Student: How does a small helical binder hold on to a site made largely of glycines and polar side chains, with only a few aromatic rings? The target is an HNH nuclease domain-containing protein from Mycobacteriales.

Its sequence: MATKTRAQLYERAHGCCEICGIWGANNAHHRRNRSQGRLDTLSNLMLLCGSGTTGCHGWVTEHPEESITEGWTIPRGDRRVPADVKVSRFDRVLGARRLVLLDDDGGIEEAA

The starting minibinder, 63 residues long: MSEEIKEQLPLMKKYQGDLTFEQFVESLKNSNVGQEYFKENGPPDDPKVQEMLKEMYEEYKKL

Backbone model:
């Protein structure tokens, strides 16, 4: 992952888990698990707490159906680009998750 | 210290601030960069890895 992309991910997240809001998140989660193409885009990344088996990162791994519903995982058969897939993301002002679209420049757009 | 660790530590400092050594190691364990480091160099409780972690922590405190 490029240095600029990692810094932008942290800045968008303010160092907090983008699912639960907890301080100290350090795992870059890929919504679409890659093979080809540019999967290290900001729209395809979420900063999550935990590790491969713990926290929100672990939960997303263990619960693929729920994660697809929330937009945290984009399944192999889904051809949409990540920036067009709504995702349930923690909003620090609301103190709760809301649906958004993530762009590739670190922006967040509200989605209904 | 790898290029990836050199990039990770300032981000941890900026967003997590001052940490104890134990908190620093835990944050690194819960990062992609730290996980790769431990995979290549051994587990955090290995004495040789502990020496490397203490050197990283001294750099972290300076940031």
């Amino acid at each position: 992952m490029a240095t600029k992309t990692r810094a932008q991910l942290y800045e968008r997240a303010h160092g907090c888990c983008e699912i639960c809001g907890i301080w100290g998140a350090n795992n870059a989660h890929h919504r679409r698990n890659r093979s080809q193409g540019r999967l290290d885009t900001l729209s395809n990344l979420m900063l999550l707490c935990g590790s491969g088996t713990t926290g929100c990162h672990g939960w997303v791994t263990e619960h693929p159906e729920e994660s697809i519903t929330e937009g945290w995982t984009i399944p192999r058969g889904d051809r949409r680009v990540p920036a067009d897939v709504k995702v349930s993301r923690f909003d620090r002002v609301l103190g709760a998750r809301r649906l958004v679209l993530l762009d590739d420049d670190g922006g967040i757009e509200e989605a209904a | 210290m790898s290029e990836e660790i050199k990039e990770q530590l300032p981000l941890m400092k900026k967003y997590q601030g001052d940490l104890t050594f134990e908190q620093f190691v835990e944050s690194l364990k819960n990062s992609n960069v730290g996980q790769e480091y431990f995979k290549e160099n051994g587990p955090p409780d290995d004495p040789k890895v502990q020496e490397m972690l203490k050197e990283m922590y001294e750099e972290y405190k300076k940031l």

Tutor: Polar groups give up water when buried, so they need new partners. Every structure and binding effect here is computed, and however believable, none is measured.

Initially, the binder's first helix lays L11 against target R6, A7 and Y10, and Y15 against target Y10, H14 and G15. Binder E7, Q8 and Q16 add hydrogen bonds, as do N30 in a loop and N32 on the third helix.

Student: What happens in the first round, with Q8S+S27D?

Tutor: The modelled interaction gets much weaker, and no reliable pose emerges. Binder Q8 hydrogen-bonds to target Y10 and N26, while S27, on the second helix, only grazes that asparagine. Serine may be too short to keep those bonds, though the added charge could also contribute.

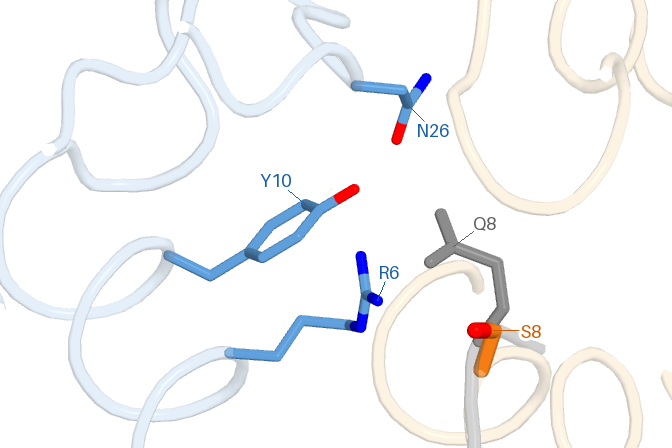
Q8S laid onto the earlier pose near target R6, Y10 and N26, with the old side chain gray, the new one orange and target residues blue. Throughout, dashed lines are the polar contacts of just the one model drawn; the description keeps to bonds found in a majority of the models.

Student: And N30G+S31D, in the loop?

Tutor: That pair is expected to reduce affinity sharply, and the binder's placement becomes uncertain. In the starting design, the N30 backbone bonds to target N27, and binder S31 rests against target N26. Glycine might loosen the loop, or aspartate might be costly to bury.

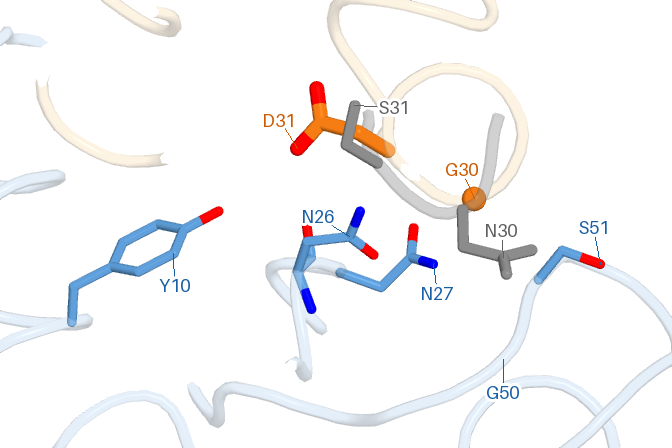
N30G+S31D with target Y10, N26, N27, G50 and S51.

Student: What about Q35E, on the third helix?

Tutor: It is predicted to strengthen binding greatly and becomes the baseline, the design that further mutations build on. Glutamine only brushes target N27 and S51, whereas glutamate settles against S51 and hydrogen-bonds to the target's G52 backbone. A carboxylate is a good acceptor for a backbone NH, which plausibly outweighs the loss of binder N30's bond to target N27.

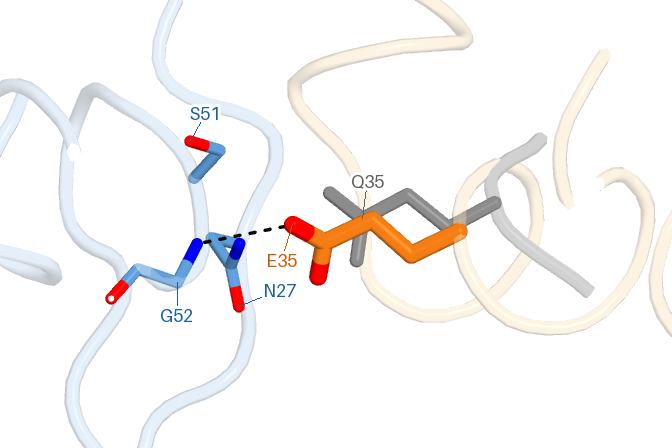
Q35E beside target N27, S51 and G52.

Student: How does E7D fare in the first helix?

Tutor: It is far inferior by the score. Binder E7 touches and hydrogen-bonds to target T3, but aspartate makes no lasting contact, and the binder sits differently. The charge is the same, so the shorter reach may matter, as may aspartate's poorer fit in helices.

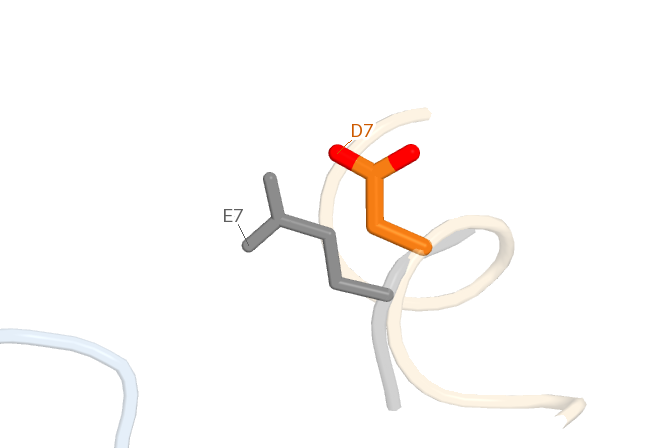
E7D, with the old binder laid onto the new pose.

Student: Further along that helix, what does Y15P do?

Tutor: Predicted binding weakens severely, with no dependable pose. In the baseline, the tyrosine covers target Y10, H14 and G15, and its backbone bonds to target W23. Proline removes the aromatic surface and probably distorts the helix too.

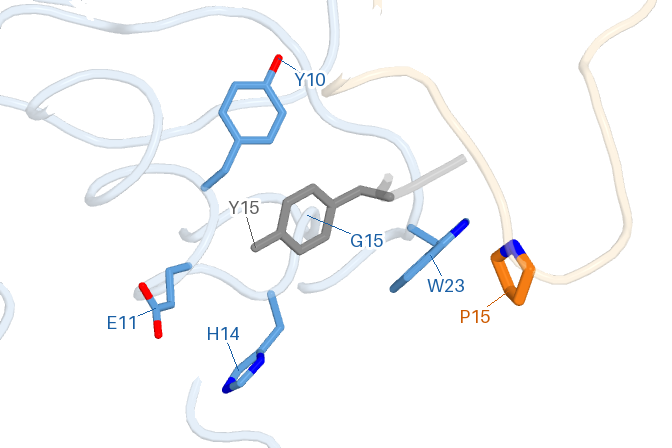
Y15P laid onto the earlier pose, with target Y10, E11, H14, G15 and W23.

Student: And P10K+Y15W?

Tutor: The modelled interaction gets stronger, and both mutations join Q35E in the baseline. Tryptophan keeps tyrosine's contacts and also reaches target E11. Two salt bridges appear, from binder E4 to target R6 and from binder K14 to target E11. Binder position 10 makes no consistent contact either way, but replacing proline may steady the helix, so the larger ring cannot take sole credit.

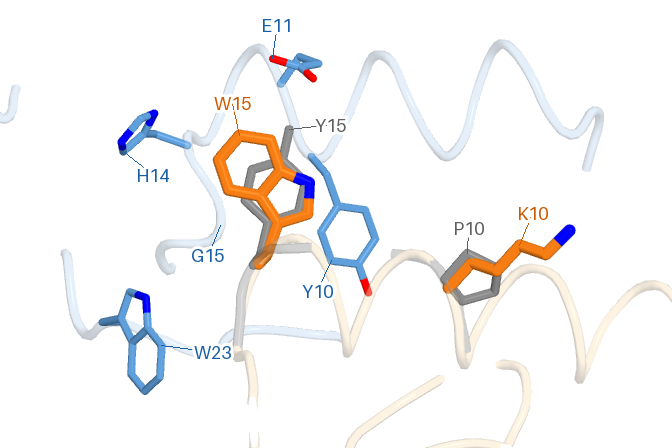
P10K+Y15W with target Y10, E11, H14, G15 and W23.

Student: What comes of Q16L+E35P?

Tutor: Expected affinity falls steeply, and the binder has no convincing placement. Baseline Q16 hydrogen-bonds to the target's G24 backbone and N26, while binder E35 bonds to target N27 and G52. Neither new side chain can make such bonds, and either change could be responsible.

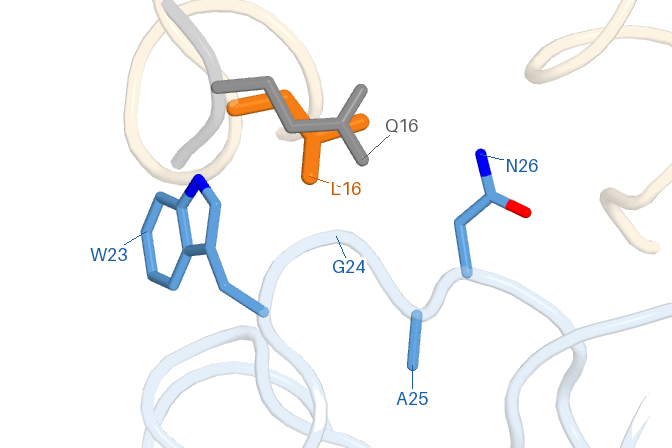
Q16L near target W23, G24, A25 and N26.

Student: How about S31T+N32L?

Tutor: This round is predicted to weaken binding greatly, again leaving the pose unresolved. Binder N32 hydrogen-bonds to the backbone of target A28, which leucine's side chain cannot do. Threonine also adds a methyl group where binder S31 meets target N26, possibly crowding it.

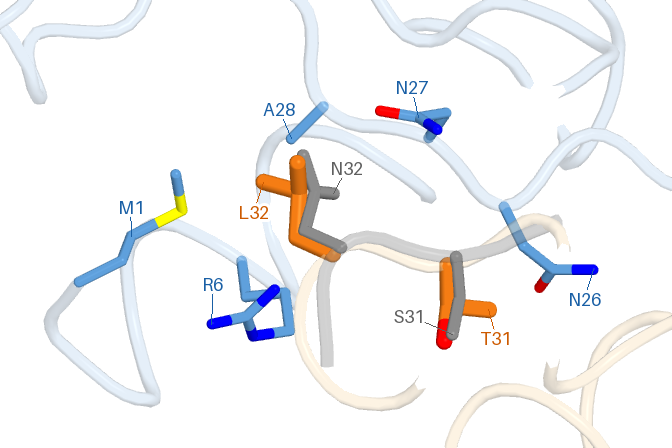
S31T+N32L laid onto the earlier pose, with target R6, N26, N27 and A28.

Student: What is the result for E7K+K29F?

Tutor: By the score, it is much inferior. Lysine at position 7 touches and hydrogen-bonds to target T3, and binder position 29, on the second helix, only skims target S51 before and after. However, binder E4 loses its salt bridge to target R6. A positive charge near that arginine may be unfavorable, though the phenylalanine's effect is not separated out.

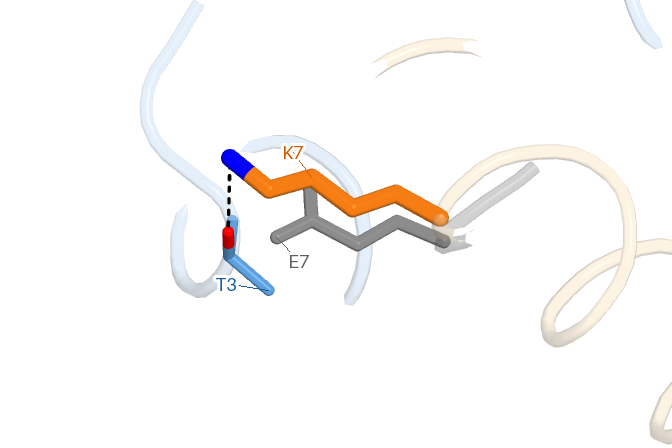
E7K next to target T3.

Student: And E7L+N30Q?

Tutor: The modelled interaction gets far weaker. Leucine keeps the contact with target T3 and adds one with R6. Glutamine still lies against target G50, but lacks the backbone-to-backbone bond with target N27 that binder N30 makes in this baseline. That hints at a disturbed loop.

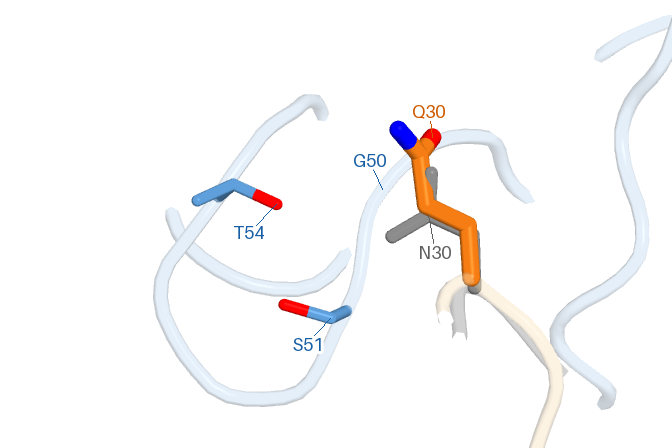
N30Q with target G50, S51 and T54.

Student: What if the pair is E7L+S27Y?

Tutor: Expected affinity is essentially unchanged, so the baseline stays. Leucine again touches target T3 and R6, and tyrosine reaches target W23 and G24. Binder Q16 gains bonds to the target backbone, but binder K14 loses its salt bridge, and W15 and E35 each lose a contact. These changes may cancel. The result also points to N30Q as the likelier cause of the previous drop, unless tyrosine is masking a cost of leucine.

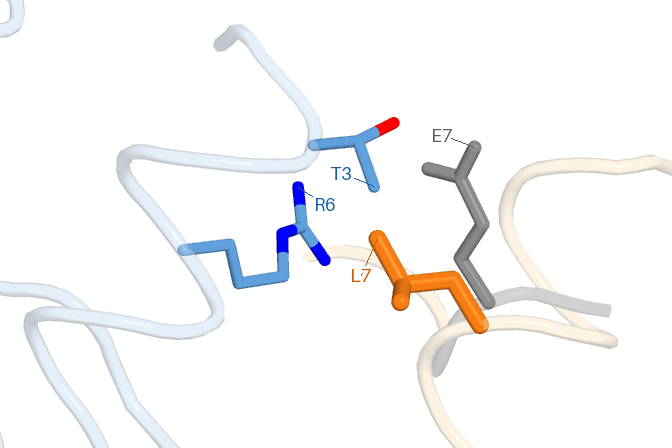
E7L beside target T3 and R6.

Student: Where does E7Q+E35W land?

Tutor: It is expected to reduce affinity a great deal. Glutamine preserves the contact with target T3, but tryptophan finds no stable partner, giving up glutamate's hold on target N27, S51 and G52. That loss seems the more likely explanation.

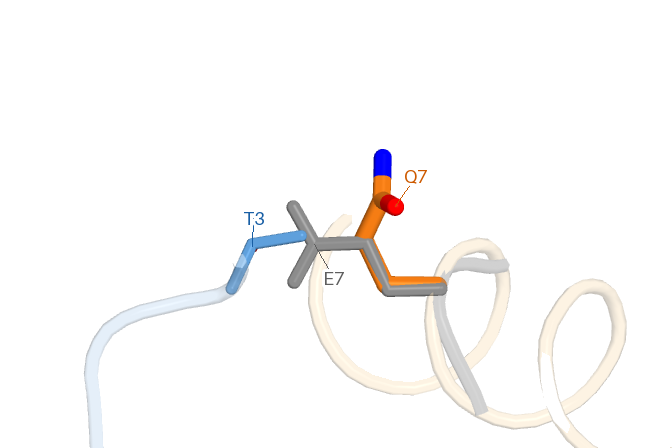
E7Q next to target T3.

Student: What does Q16F+N32D do?

Tutor: It is superior by the score, and both mutations enter the baseline. Phenylalanine gives up glutamine's hydrogen bonds and lies across target W23, G24 and N26, where glycine's lack of a side chain may make room for a flat ring. Aspartate keeps the bond to the target's A28 backbone and forms a salt bridge with target R6, which binder E4 relinquishes. Binder S27 also gains bonds to target N26, and binder N30 gains one to target T54. Either mutation, or both, could supply the benefit.

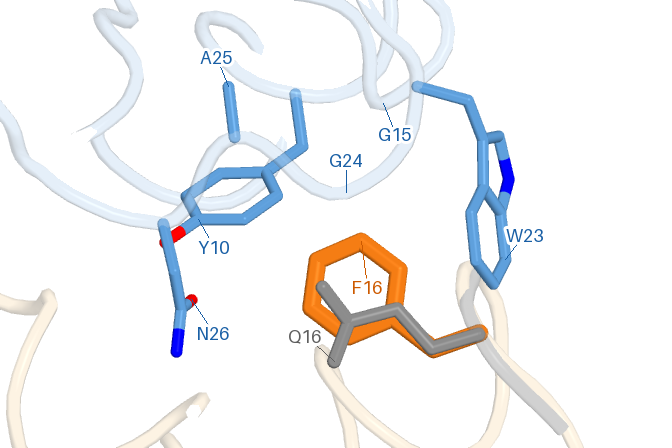
Q16F among target Y10, G15, W23, G24, A25 and N26.

Student: And D32N+E35L from there?

Tutor: Binding is predicted to weaken drastically, with no trustworthy pose. Asparagine lacks the charge for the bridge to target R6, and leucine's side chain cannot bond to target N27 or G52. Earlier baselines dock with N32, so I suspect the leucine more.

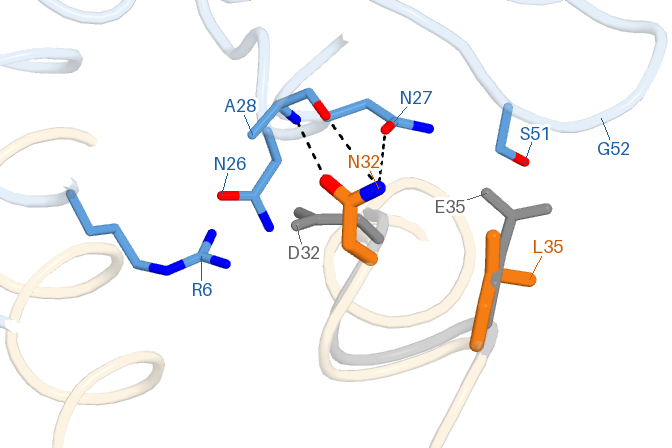
D32N+E35L with target R6, N26, N27, A28, S51 and G52.

Student: How does K29R alone compare?

Tutor: It is about level by the score and is not kept. Arginine, like lysine, scarcely reaches target S51, so exchanging these positive side chains apparently matters little.

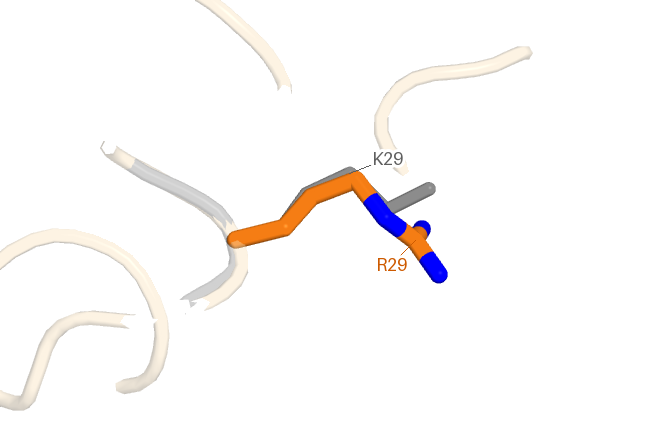
K29R on the binder, with no target residue close enough to show.

Student: What about K14R+S31T?

Tutor: The modelled interaction becomes much weaker, and the pose is uncertain. Baseline K14 pairs with target E11, as arginine could in principle, while binder S31 sits against target N26. Both rounds containing S31T lose a clear pose, which suggests little room for branching, but neither tests it alone.

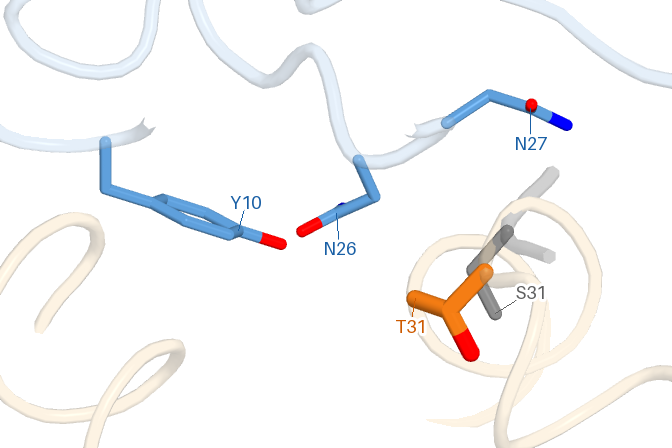
S31T near target Y10, N26 and N27.

Student: And Q8A+E35K?

Tutor: A large reduction in affinity is expected, with no settled binding mode. Alanine cannot reproduce binder Q8's hydrogen bonds to target R6, Y10 and N26. Lysine puts a positive donor where glutamate appears to accept a bond from the target's G52 backbone. Both could hurt.

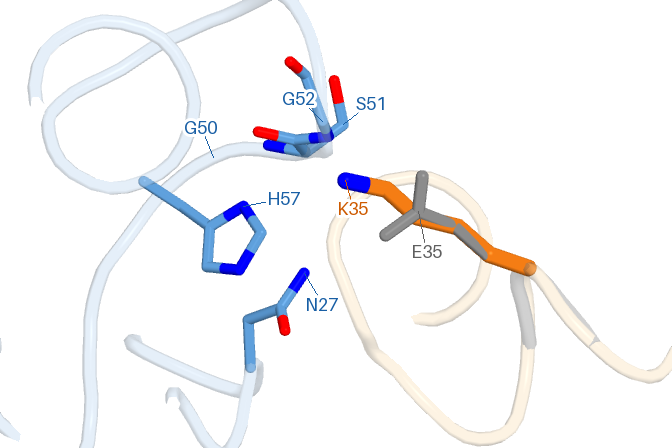
E35K laid onto the earlier pose, with target N27, G50, S51, G52 and H57.

Student: What happens with F16H?

Tutor: Predicted binding holds roughly steady, and the baseline keeps phenylalanine. Histidine still covers target W23 and G24 and adds a bond to the target's G15 backbone, while binder S27 loses its bonds to target N26. Either ring seems to serve.

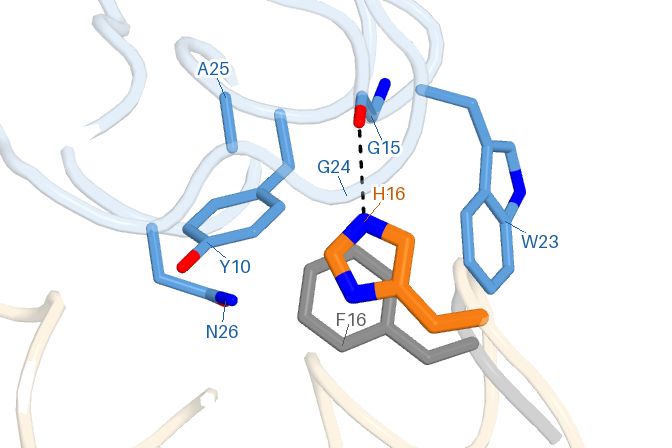
F16H among target Y10, G15, W23, G24, A25 and N26.

Student: Which design comes out best overall?

Tutor: The one carrying P10K+Y15W+Q16F+N32D+Q35E. It is far superior to the start by the score, and its interface is predicted with confidence.

Its sequence: MSEEIKEQLKLMKKWFGDLTFEQFVESLKNSDVGEEYFKENGPPDDPKVQEMLKEMYEEYKKL

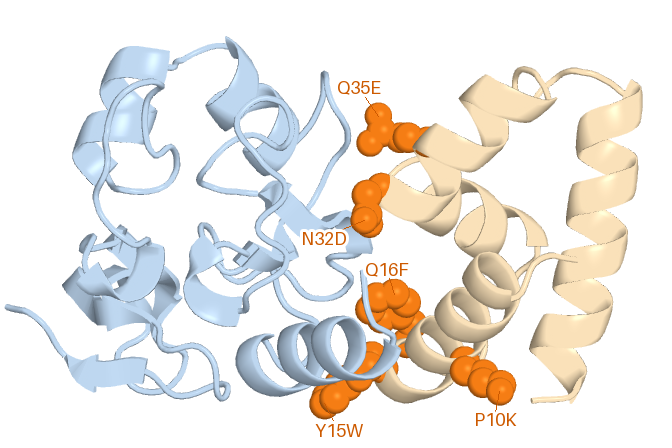
The final complex, with the target pale blue, the binder pale orange and side chains that differ from the start as orange spheres.

Student: So what does this target want from a binder?

Tutor: The predictions favor well-placed hydrogen-bond acceptors beside a patch of nonpolar contact. The clearest case is glutamate at binder position 35, facing target N27, S51 and G52, since that gain comes from a single mutation. Paired mutations support aspartate at 32 for target R6 and A28, tryptophan at 15 over target Y10 through G15, and a ring at 16 against target W23 and G24. Binder Q8 supplies polar bonds, L11 nonpolar packing and K14 a charge partner for target E11, while N30 and S31 fit the loop against the target.

The predictions argue against aspartate at binder position 7 and proline at 15. With less certainty, because the mutations come in pairs, they also disfavor shortening Q8, altering the loop at 30 and 31, and replacing E35 with a nonpolar or positive side chain.